The target is stage V sporulation protein G from Clostridia, or possibly one domain of it. The site combines a helical surface with a neighbouring loop, and the binder is a nanobody.

Target sequence: MATLDIRITSMYPPGSQGGTRAYASATIDGCFAVRGIKVVEGGKDGLFVSMPSRKNQDGYKEVCFPVTAEFREQLYSGVLNAYHQALTMAQAPAAPQQAAPEQEATGQQMAGM

Starting nanobody: EVQLLESGGGEVQPGGSLRLSCAASGFLIIFLSISWYRQAPGKQREWVSTISFKGSTSYAESVKGRFTISRDNAKNTLYLQMSSLRAEDTAVYYCARRRFGYHPSSSDEEYYVWGQGTLVTVKP

The two are predicted to dock like this:
Amino acid sequence: MATLDIRITSMYPPGSQGGTRAYASATIDGCFAVRGIKVVEGGKDGLFVSMPSRKNQDGYKEVCFPVTAEFREQLYSGVLNAYHQALTMAQAPAAPQQAAPEQEATGQQMAGM
Amino acid sequence: EVQLLESGGGEVQPGGSLRLSCAASGFLIIFLSISWYRQAPGKQREWVSTISFKGSTSYAESVKGRFTISRDNAKNTLYLQMSSLRAEDTAVYYCARRRFGYHPSSSDEEYYVWGQGTLVTVKP
Repeated sequence: MATLDIRITSMYPPGSQGGTRAYASATIDGCFAVRGIKVVEGGKDGLFVSMPSRKNQDGYKEVCFPVTAEFREQLYSGVLNAYHQALTMAQAPAAPQQAAPEQEATGQQMAGM
Repeated sequence: EVQLLESGGGEVQPGGSLRLSCAASGFLIIFLSISWYRQAPGKQREWVSTISFKGSTSYAESVKGRFTISRDNAKNTLYLQMSSLRAEDTAVYYCARRRFGYHPSSSDEEYYVWGQGTLVTVKP
């Protein structure tokens, strides 16, 4: 059983990004990181997790993914648990924030590219 | 470790009521559709009821109006309130949800996480 550190890196209102509800990253055993994991609306079965993929001549293919059922359940449940925690924090009545944060998000990333 | 554990079964007289519980561990039920199934002796397992991840509910015709599916997301627990029970409701009751990553066209038994079941006996 692997040690997972999973972080939600962005969240979107339902429907605003074509079914994508969130992006996440996972660090596995403190030593291997995966970025670009998505939480996606899955129709009648619920939300599901989509691993990073790229388009080839045969269509989209995941570039990394769990190969055992046990790890797939661990990783995907972990991503959805992290998403739930992030939603719960975003819905909490305003804890007035105490932020400390001089340097968060000055907002200027793309510097005019 | 993903698990589902049913409880609340027992013996009951016709017309009686029972409430079944299914405690989930290792995953959260809030984002998933989750279902009750039952299997009477000598019969195939049959679908009873589903609550979708959005909260909508559906029921097999044989239990509609008598059974109510619900969940408590804070307790991560699924429920089945059964009333007006009949002898034909005697069965082992299971909760189940689909496994991640499996395609729906394959065998249903391989695509679900199942609990161990709880026996409901309605005396004739």

Every structure here is a model, and every effect on binding comes from a computed interface score rather than an experiment. Numbering runs sequentially along each chain, not by an antibody scheme.

On the helical side, binder L28 and I30 lie against target H84, binder F100 rests around target Y76, and binder R97 forms a salt bridge with target E73. At the loop, binder F31 and S33 pair their backbones with target L47 and D45, while binder R98 forms a salt bridge with that same aspartate. This design starts as the current lead, and all changes are to the binder.

What does L28→V do in CDR1, where leucine lies against target N81 and H84?

Prediction: The variant is superior by the score and becomes the current lead. V28 still touches target H84, though binder I30 loosens its contact there. The backbones of binder V28 and G26 now hydrogen-bond to target N81, and binder F100 reaches target S77. The shorter side chain may let CDR1 settle closer to the helix.

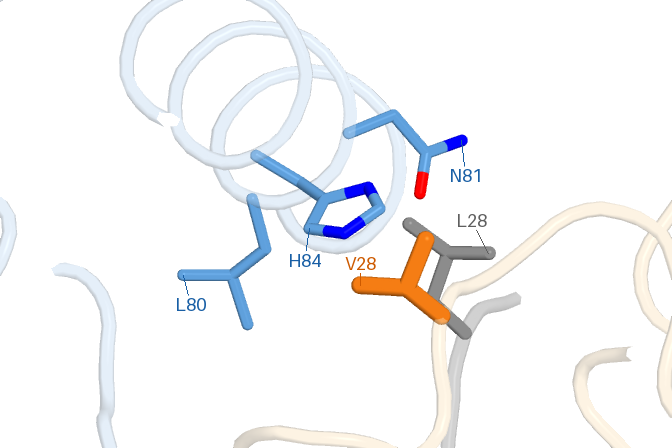
L28→V beside target L80, N81 and H84, with the old side chain gray, the new one orange and target residues blue. Each close-up shows one of several predicted models, with close polar atoms joined by dashes; only those that persist from model to model count as bonds in the text.

How about V28→L + F53→Y + S107→T? V28 contacts target N81 and H84, F53 in CDR2 rests on target G46, and S107 in CDR3 has no lasting contact.

Prediction: The score is about level, and the current lead stays. Y53 touches the same glycine and T107 remains free, while binder positions 26 and 28 lose their hydrogen bonds to target N81. The contacts don't explain why that loss costs so little.

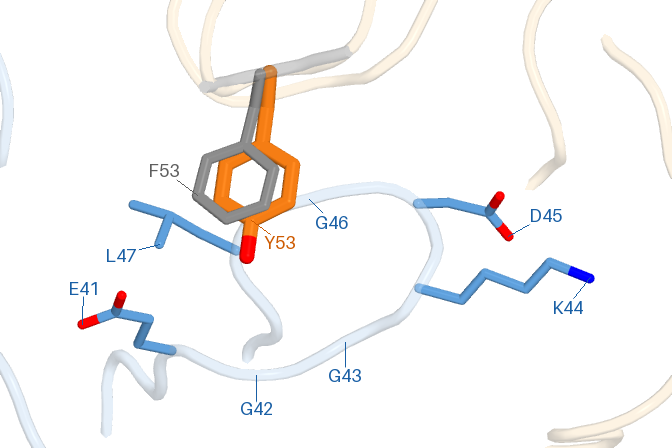
F53→Y beside the target loop from E41 to L47.

What happens with Y102→E, at a CDR3 tyrosine with no stable partner on the target?

Prediction: This variant roughly ties by the score and is not kept. E102 forms a salt bridge with target R72, but the pairing may only repay the cost of taking water away from both charges.

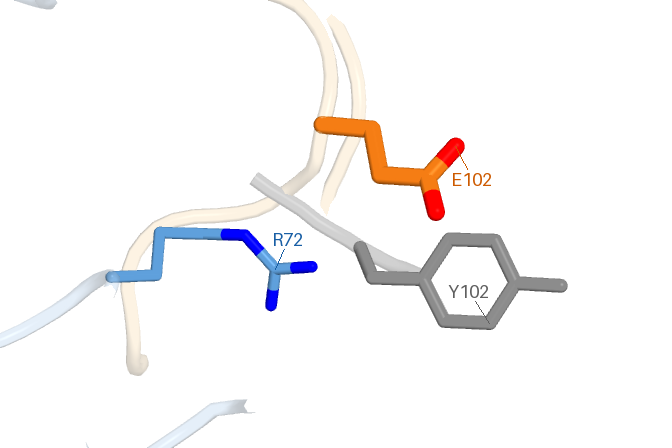
Y102→E near target R72, with the old binder overlaid on the new pose.

What comes of F27→N + F31→T + F53→S? F27 grazes target S77 and N81, F31 nestles among target L47, Y83, H84 and L87, and F53 covers target G46.

Prediction: It is far inferior by the score, with no reliable placement on the target. Trading three aromatic rings for small polar groups probably removes needed nonpolar surface, though no single change can be blamed.

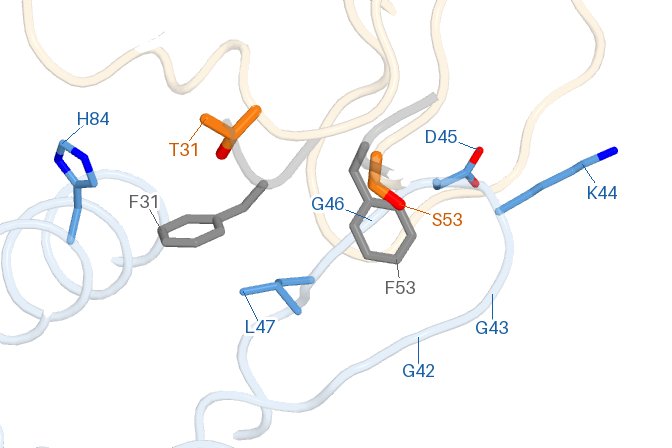
F31→T + F53→S overlaid on the earlier pose, near target G46, L47 and H84.

And F31→M alone, replacing the CDR1 ring that touches target L47, Y83, H84 and L87?

Prediction: By the score, methionine is inferior. It keeps the backbone hydrogen bond to target L47 and most of the packing, but loses target L87. A flexible chain seems to fill this patch less well than a broad ring.

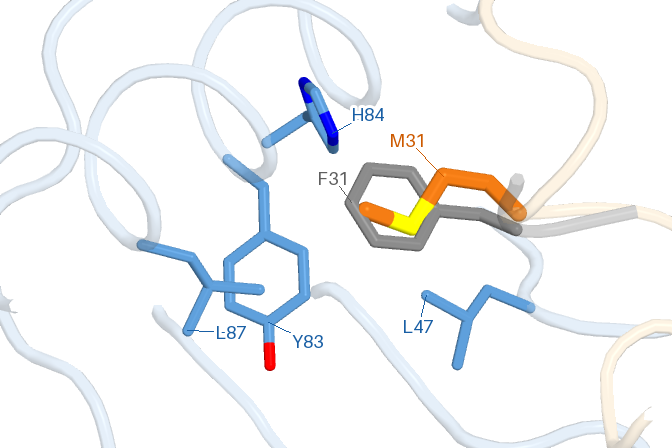
F31→M among target L47, Y83, H84 and L87, with the old binder overlaid on the new pose.

How does F100→Y fare? This CDR3 phenylalanine sits against target R72, E73, Y76, S77 and L80, and its backbone hydrogen-bonds to that glutamate.

Prediction: Tyrosine is far inferior by the score, and the modelled complex becomes uncertain. Its only addition is a hydroxyl, which may be crowded or buried without a partner.

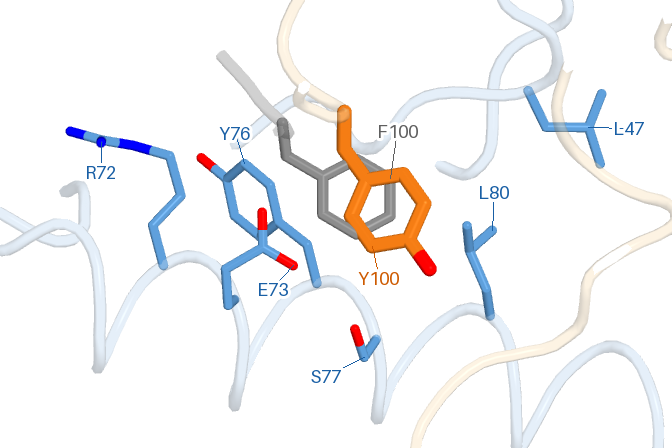
F100→Y overlaid on the earlier pose, near target L47, E73, Y76 and L80.

What about G26→V, at a CDR1 glycine whose backbone hydrogen-bonds to target N81?

Prediction: The variant is inferior by the score and lacks a dependable pose. Valine branches right next to the backbone, which may disfavor the local shape needed for that bond.

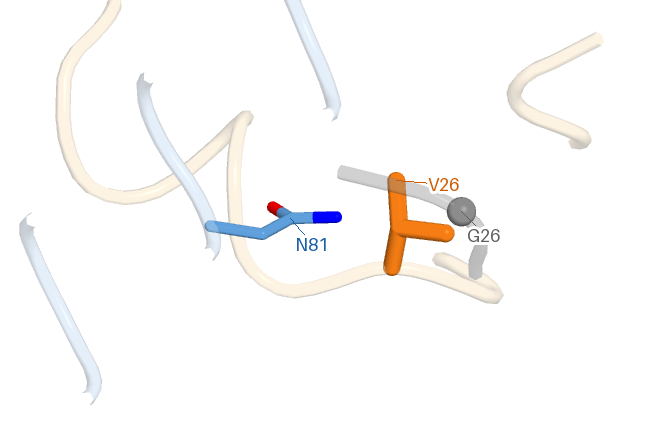
G26→V overlaid on the earlier pose, beside target N81.

What does F31→V do, where phenylalanine spans target L47, Y83, H84 and L87?

Prediction: Valine is far inferior by the score, and no convincing complex emerges. Being hydrophobic is evidently not enough here. Valine probably lacks the reach that methionine partly preserves.

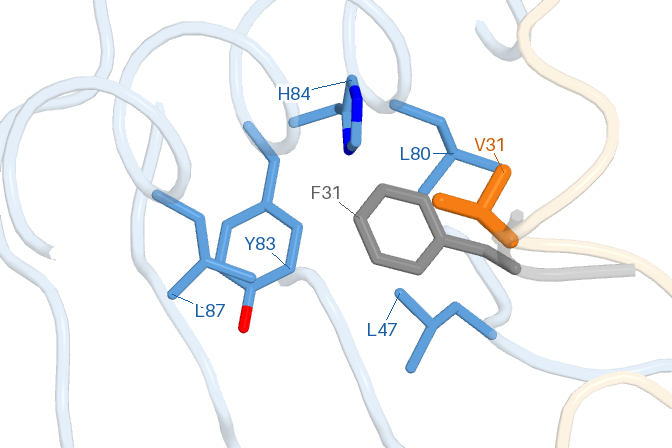
F31→V among target L47, L80, Y83, H84 and L87.

What follows from I30→M + F53→L + R97→Y? I30 brushes target H84, F53 meets target G46, and R97 in CDR3 pairs with target E73.

Prediction: The combination is far inferior by the score and cannot be placed with confidence. Tyrosine cannot keep the salt bridge, a plausible cause, although the other changes may contribute.

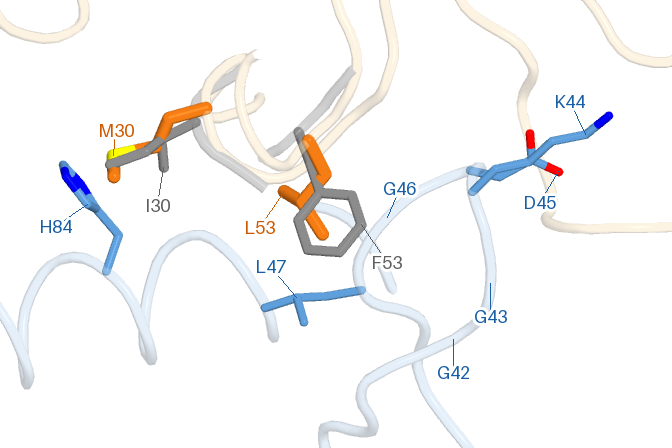
F53→L + I30→M overlaid on the earlier pose, near target G46, L47 and H84.

How about F27→Y + I30→T + K54→W? F27 skims target S77 and N81, I30 is just within reach of target H84, and K54 in CDR2 makes no consistent contact.

Prediction: By the score this is far inferior, and its pose is unresolved. The sparse original contacts don't account for so large a drop.

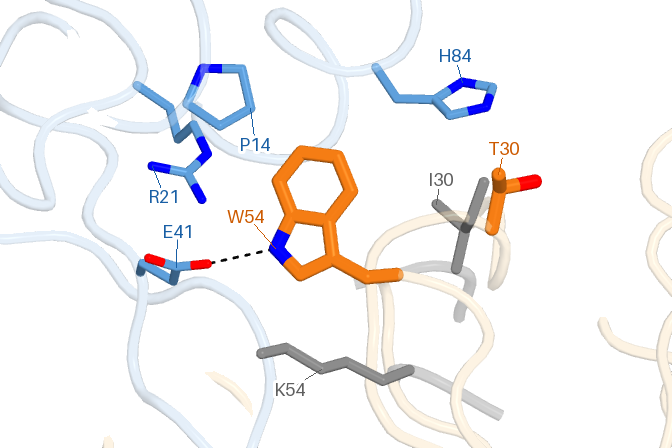
K54→W + I30→T with target P14, R21, E41 and H84.

What happens with F53→R + E109→P + Y111→S? F53 rests on target G46, while E109 and Y111 in CDR3 have no regular target partners.

Prediction: This variant is far superior by the score and becomes the current lead. R53 lies along target E41, G46 and L47 and forms a salt bridge with the glutamate. Binder F31 gains target L80 and binder P104 gains target K44, while binder V28 loses its bond to target N81. Arginine's length and charge look well suited to this loop. However, P109 and S111 could help by reshaping CDR3 without touching the target, so the credit belongs to the set.

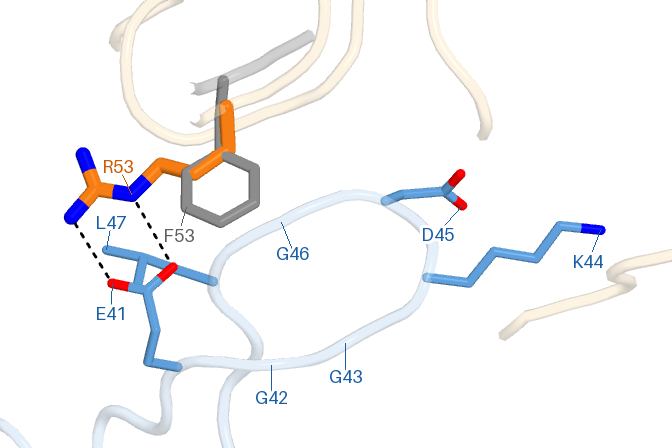
F53→R beside the target loop from E41 to L47.

What of R53→F + F100→I + S111→Y? R53 pairs with target E41, F100 covers the target helix from R72 to L80, and S111 has no settled contact.

Prediction: The result is far inferior by the score. F53 touches only target G46, and I100 keeps its backbone bond but packs against just target V49 and Y76. The binder also loses packing on target L80 and K44. Losing the salt bridge and helix coverage probably outweighs the contacts gained, from binder V28 to target N81 and binder Y102 to target R72.

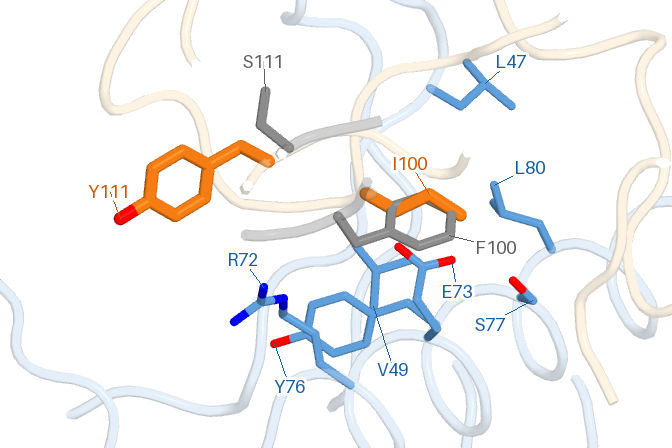
F100→I + S111→Y with target V49, R72, E73, Y76 and L80.

Does Y112→F matter, at a CDR3 position without a persistent target contact?

Prediction: The score is essentially unchanged, so the current lead stands. F112 has no steady partner either, suggesting the hydroxyl matters little to the interface.

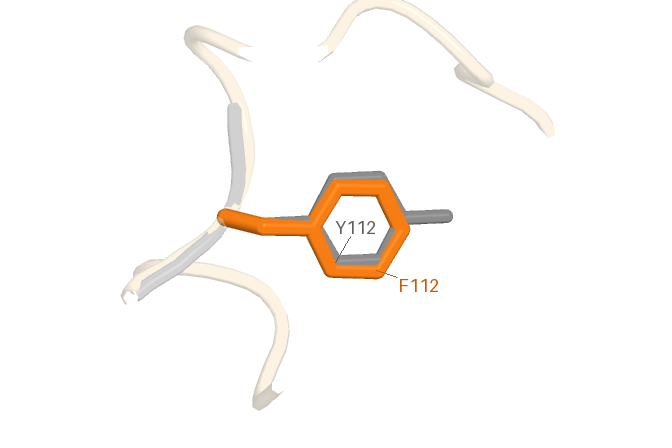
Y112→F, with no target residue near enough to draw.

How does F31→H + R53→G + F100→Y fare? F31 bridges target L47 and the helical surface from L80 to L87, R53 engages target E41, and F100 sits around target Y76.

Prediction: It is far inferior by the score, with no trustworthy pose. F100→Y is already damaging alone in an earlier lead. A more polar ring at 31 and the missing arginine may add to the harm.

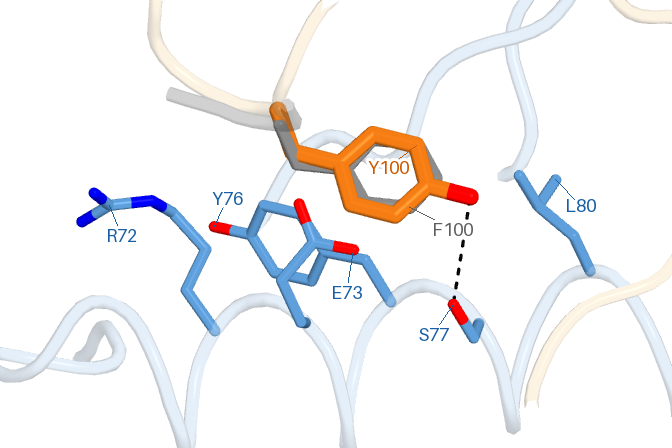
F100→Y among target R72, E73, Y76, S77 and L80.

What does G26→H do, where glycine's backbone bonds to target N81?

Prediction: Histidine is on a par by the score and is not carried forward. The backbone bond survives. Since histidine is larger than valine, branching looks a likelier problem than size here, though the two changes are made in different leads.

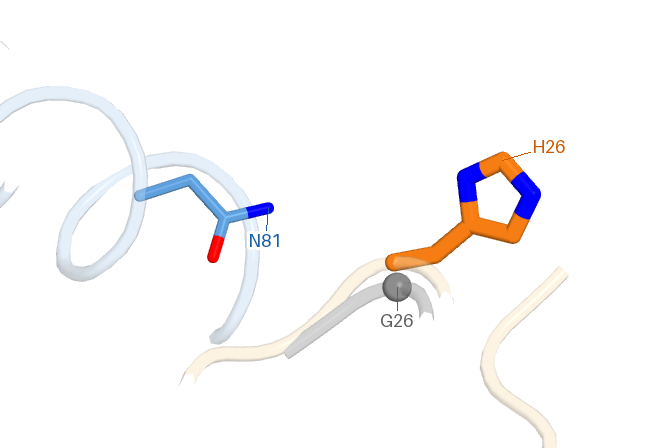
G26→H beside target N81.

What about I30→G, removing a CDR1 side chain that only grazes target H84?

Prediction: Glycine is superior by the score, making this the current lead. G30 has no stable target contact, so direct contacts don't explain the gain. Less bulk or a freer backbone may help neighbouring binder F31 settle.

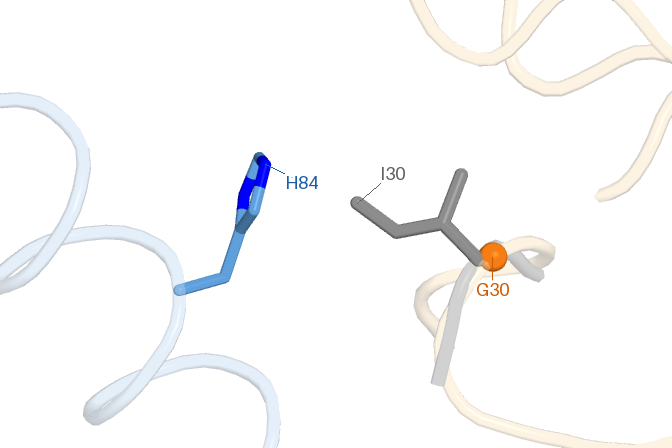
I30→G near target H84.

What comes of G26→Y + L32→N + R97→K? G26 bonds to target N81, L32 in CDR1 lightly touches target D45 and L47, and R97 pairs with target E73.

Prediction: The variant is far inferior by the score, and its placement is uncertain. Lysine keeps the charge but has less reach than arginine, and a polar residue at 32 might unsettle CDR1. Neither effect can be separated from that of the tyrosine.

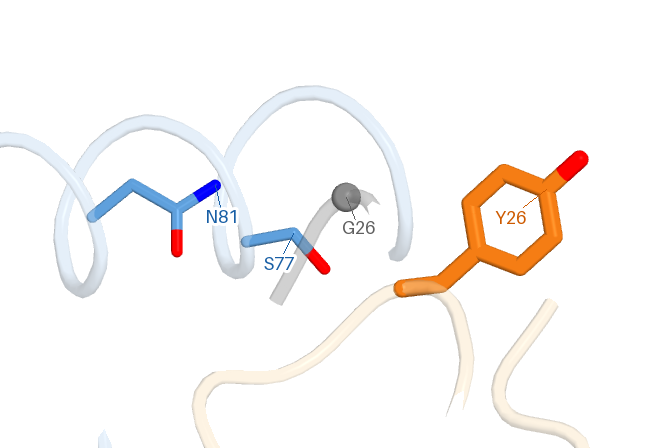
G26→Y near target S77 and N81.

The best design overall carries L28→V + I30→G + F53→R + E109→P + Y111→S. It is far superior to the start by the score, and its interface is predicted with confidence.

Final nanobody: EVQLLESGGGEVQPGGSLRLSCAASGFVIGFLSISWYRQAPGKQREWVSTISRKGSTSYAESVKGRFTISRDNAKNTLYLQMSSLRAEDTAVYYCARRRFGYHPSSSDPESYVWGQGTLVTVKP

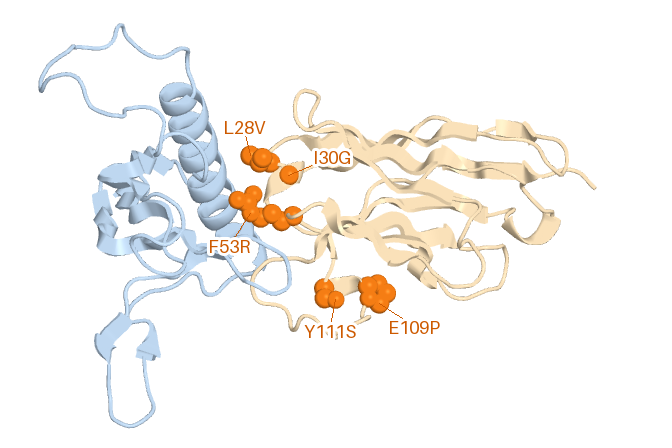
The whole final complex, with the target pale blue, the binder pale orange and side chains that differ from the start as orange spheres.

For this target, the predictions favor two phenylalanine anchors: binder F31 against target L47, L80, Y83 and H84, and binder F100 against target R72, E73, Y76, S77 and L80. Around them they favor arginines facing acidic residues, with binder R53, R97 and R98 meeting target E41, E73 and D45 respectively, though none is tested alone. Backbone hydrogen bonds from binder G26, F31, S33 and F100 complete the modelled fit, and CDR1 does better with a compact valine at 28 and glycine at 30.

The predictions argue against a short or flexible side chain at binder position 31, an added hydroxyl at 100 and valine at 26. Replacing binder R97 also looks risky, on the evidence of combined changes. An extra salt bridge does not guarantee better predicted binding, as binder E102 shows, so preserving the two aromatic anchors comes first.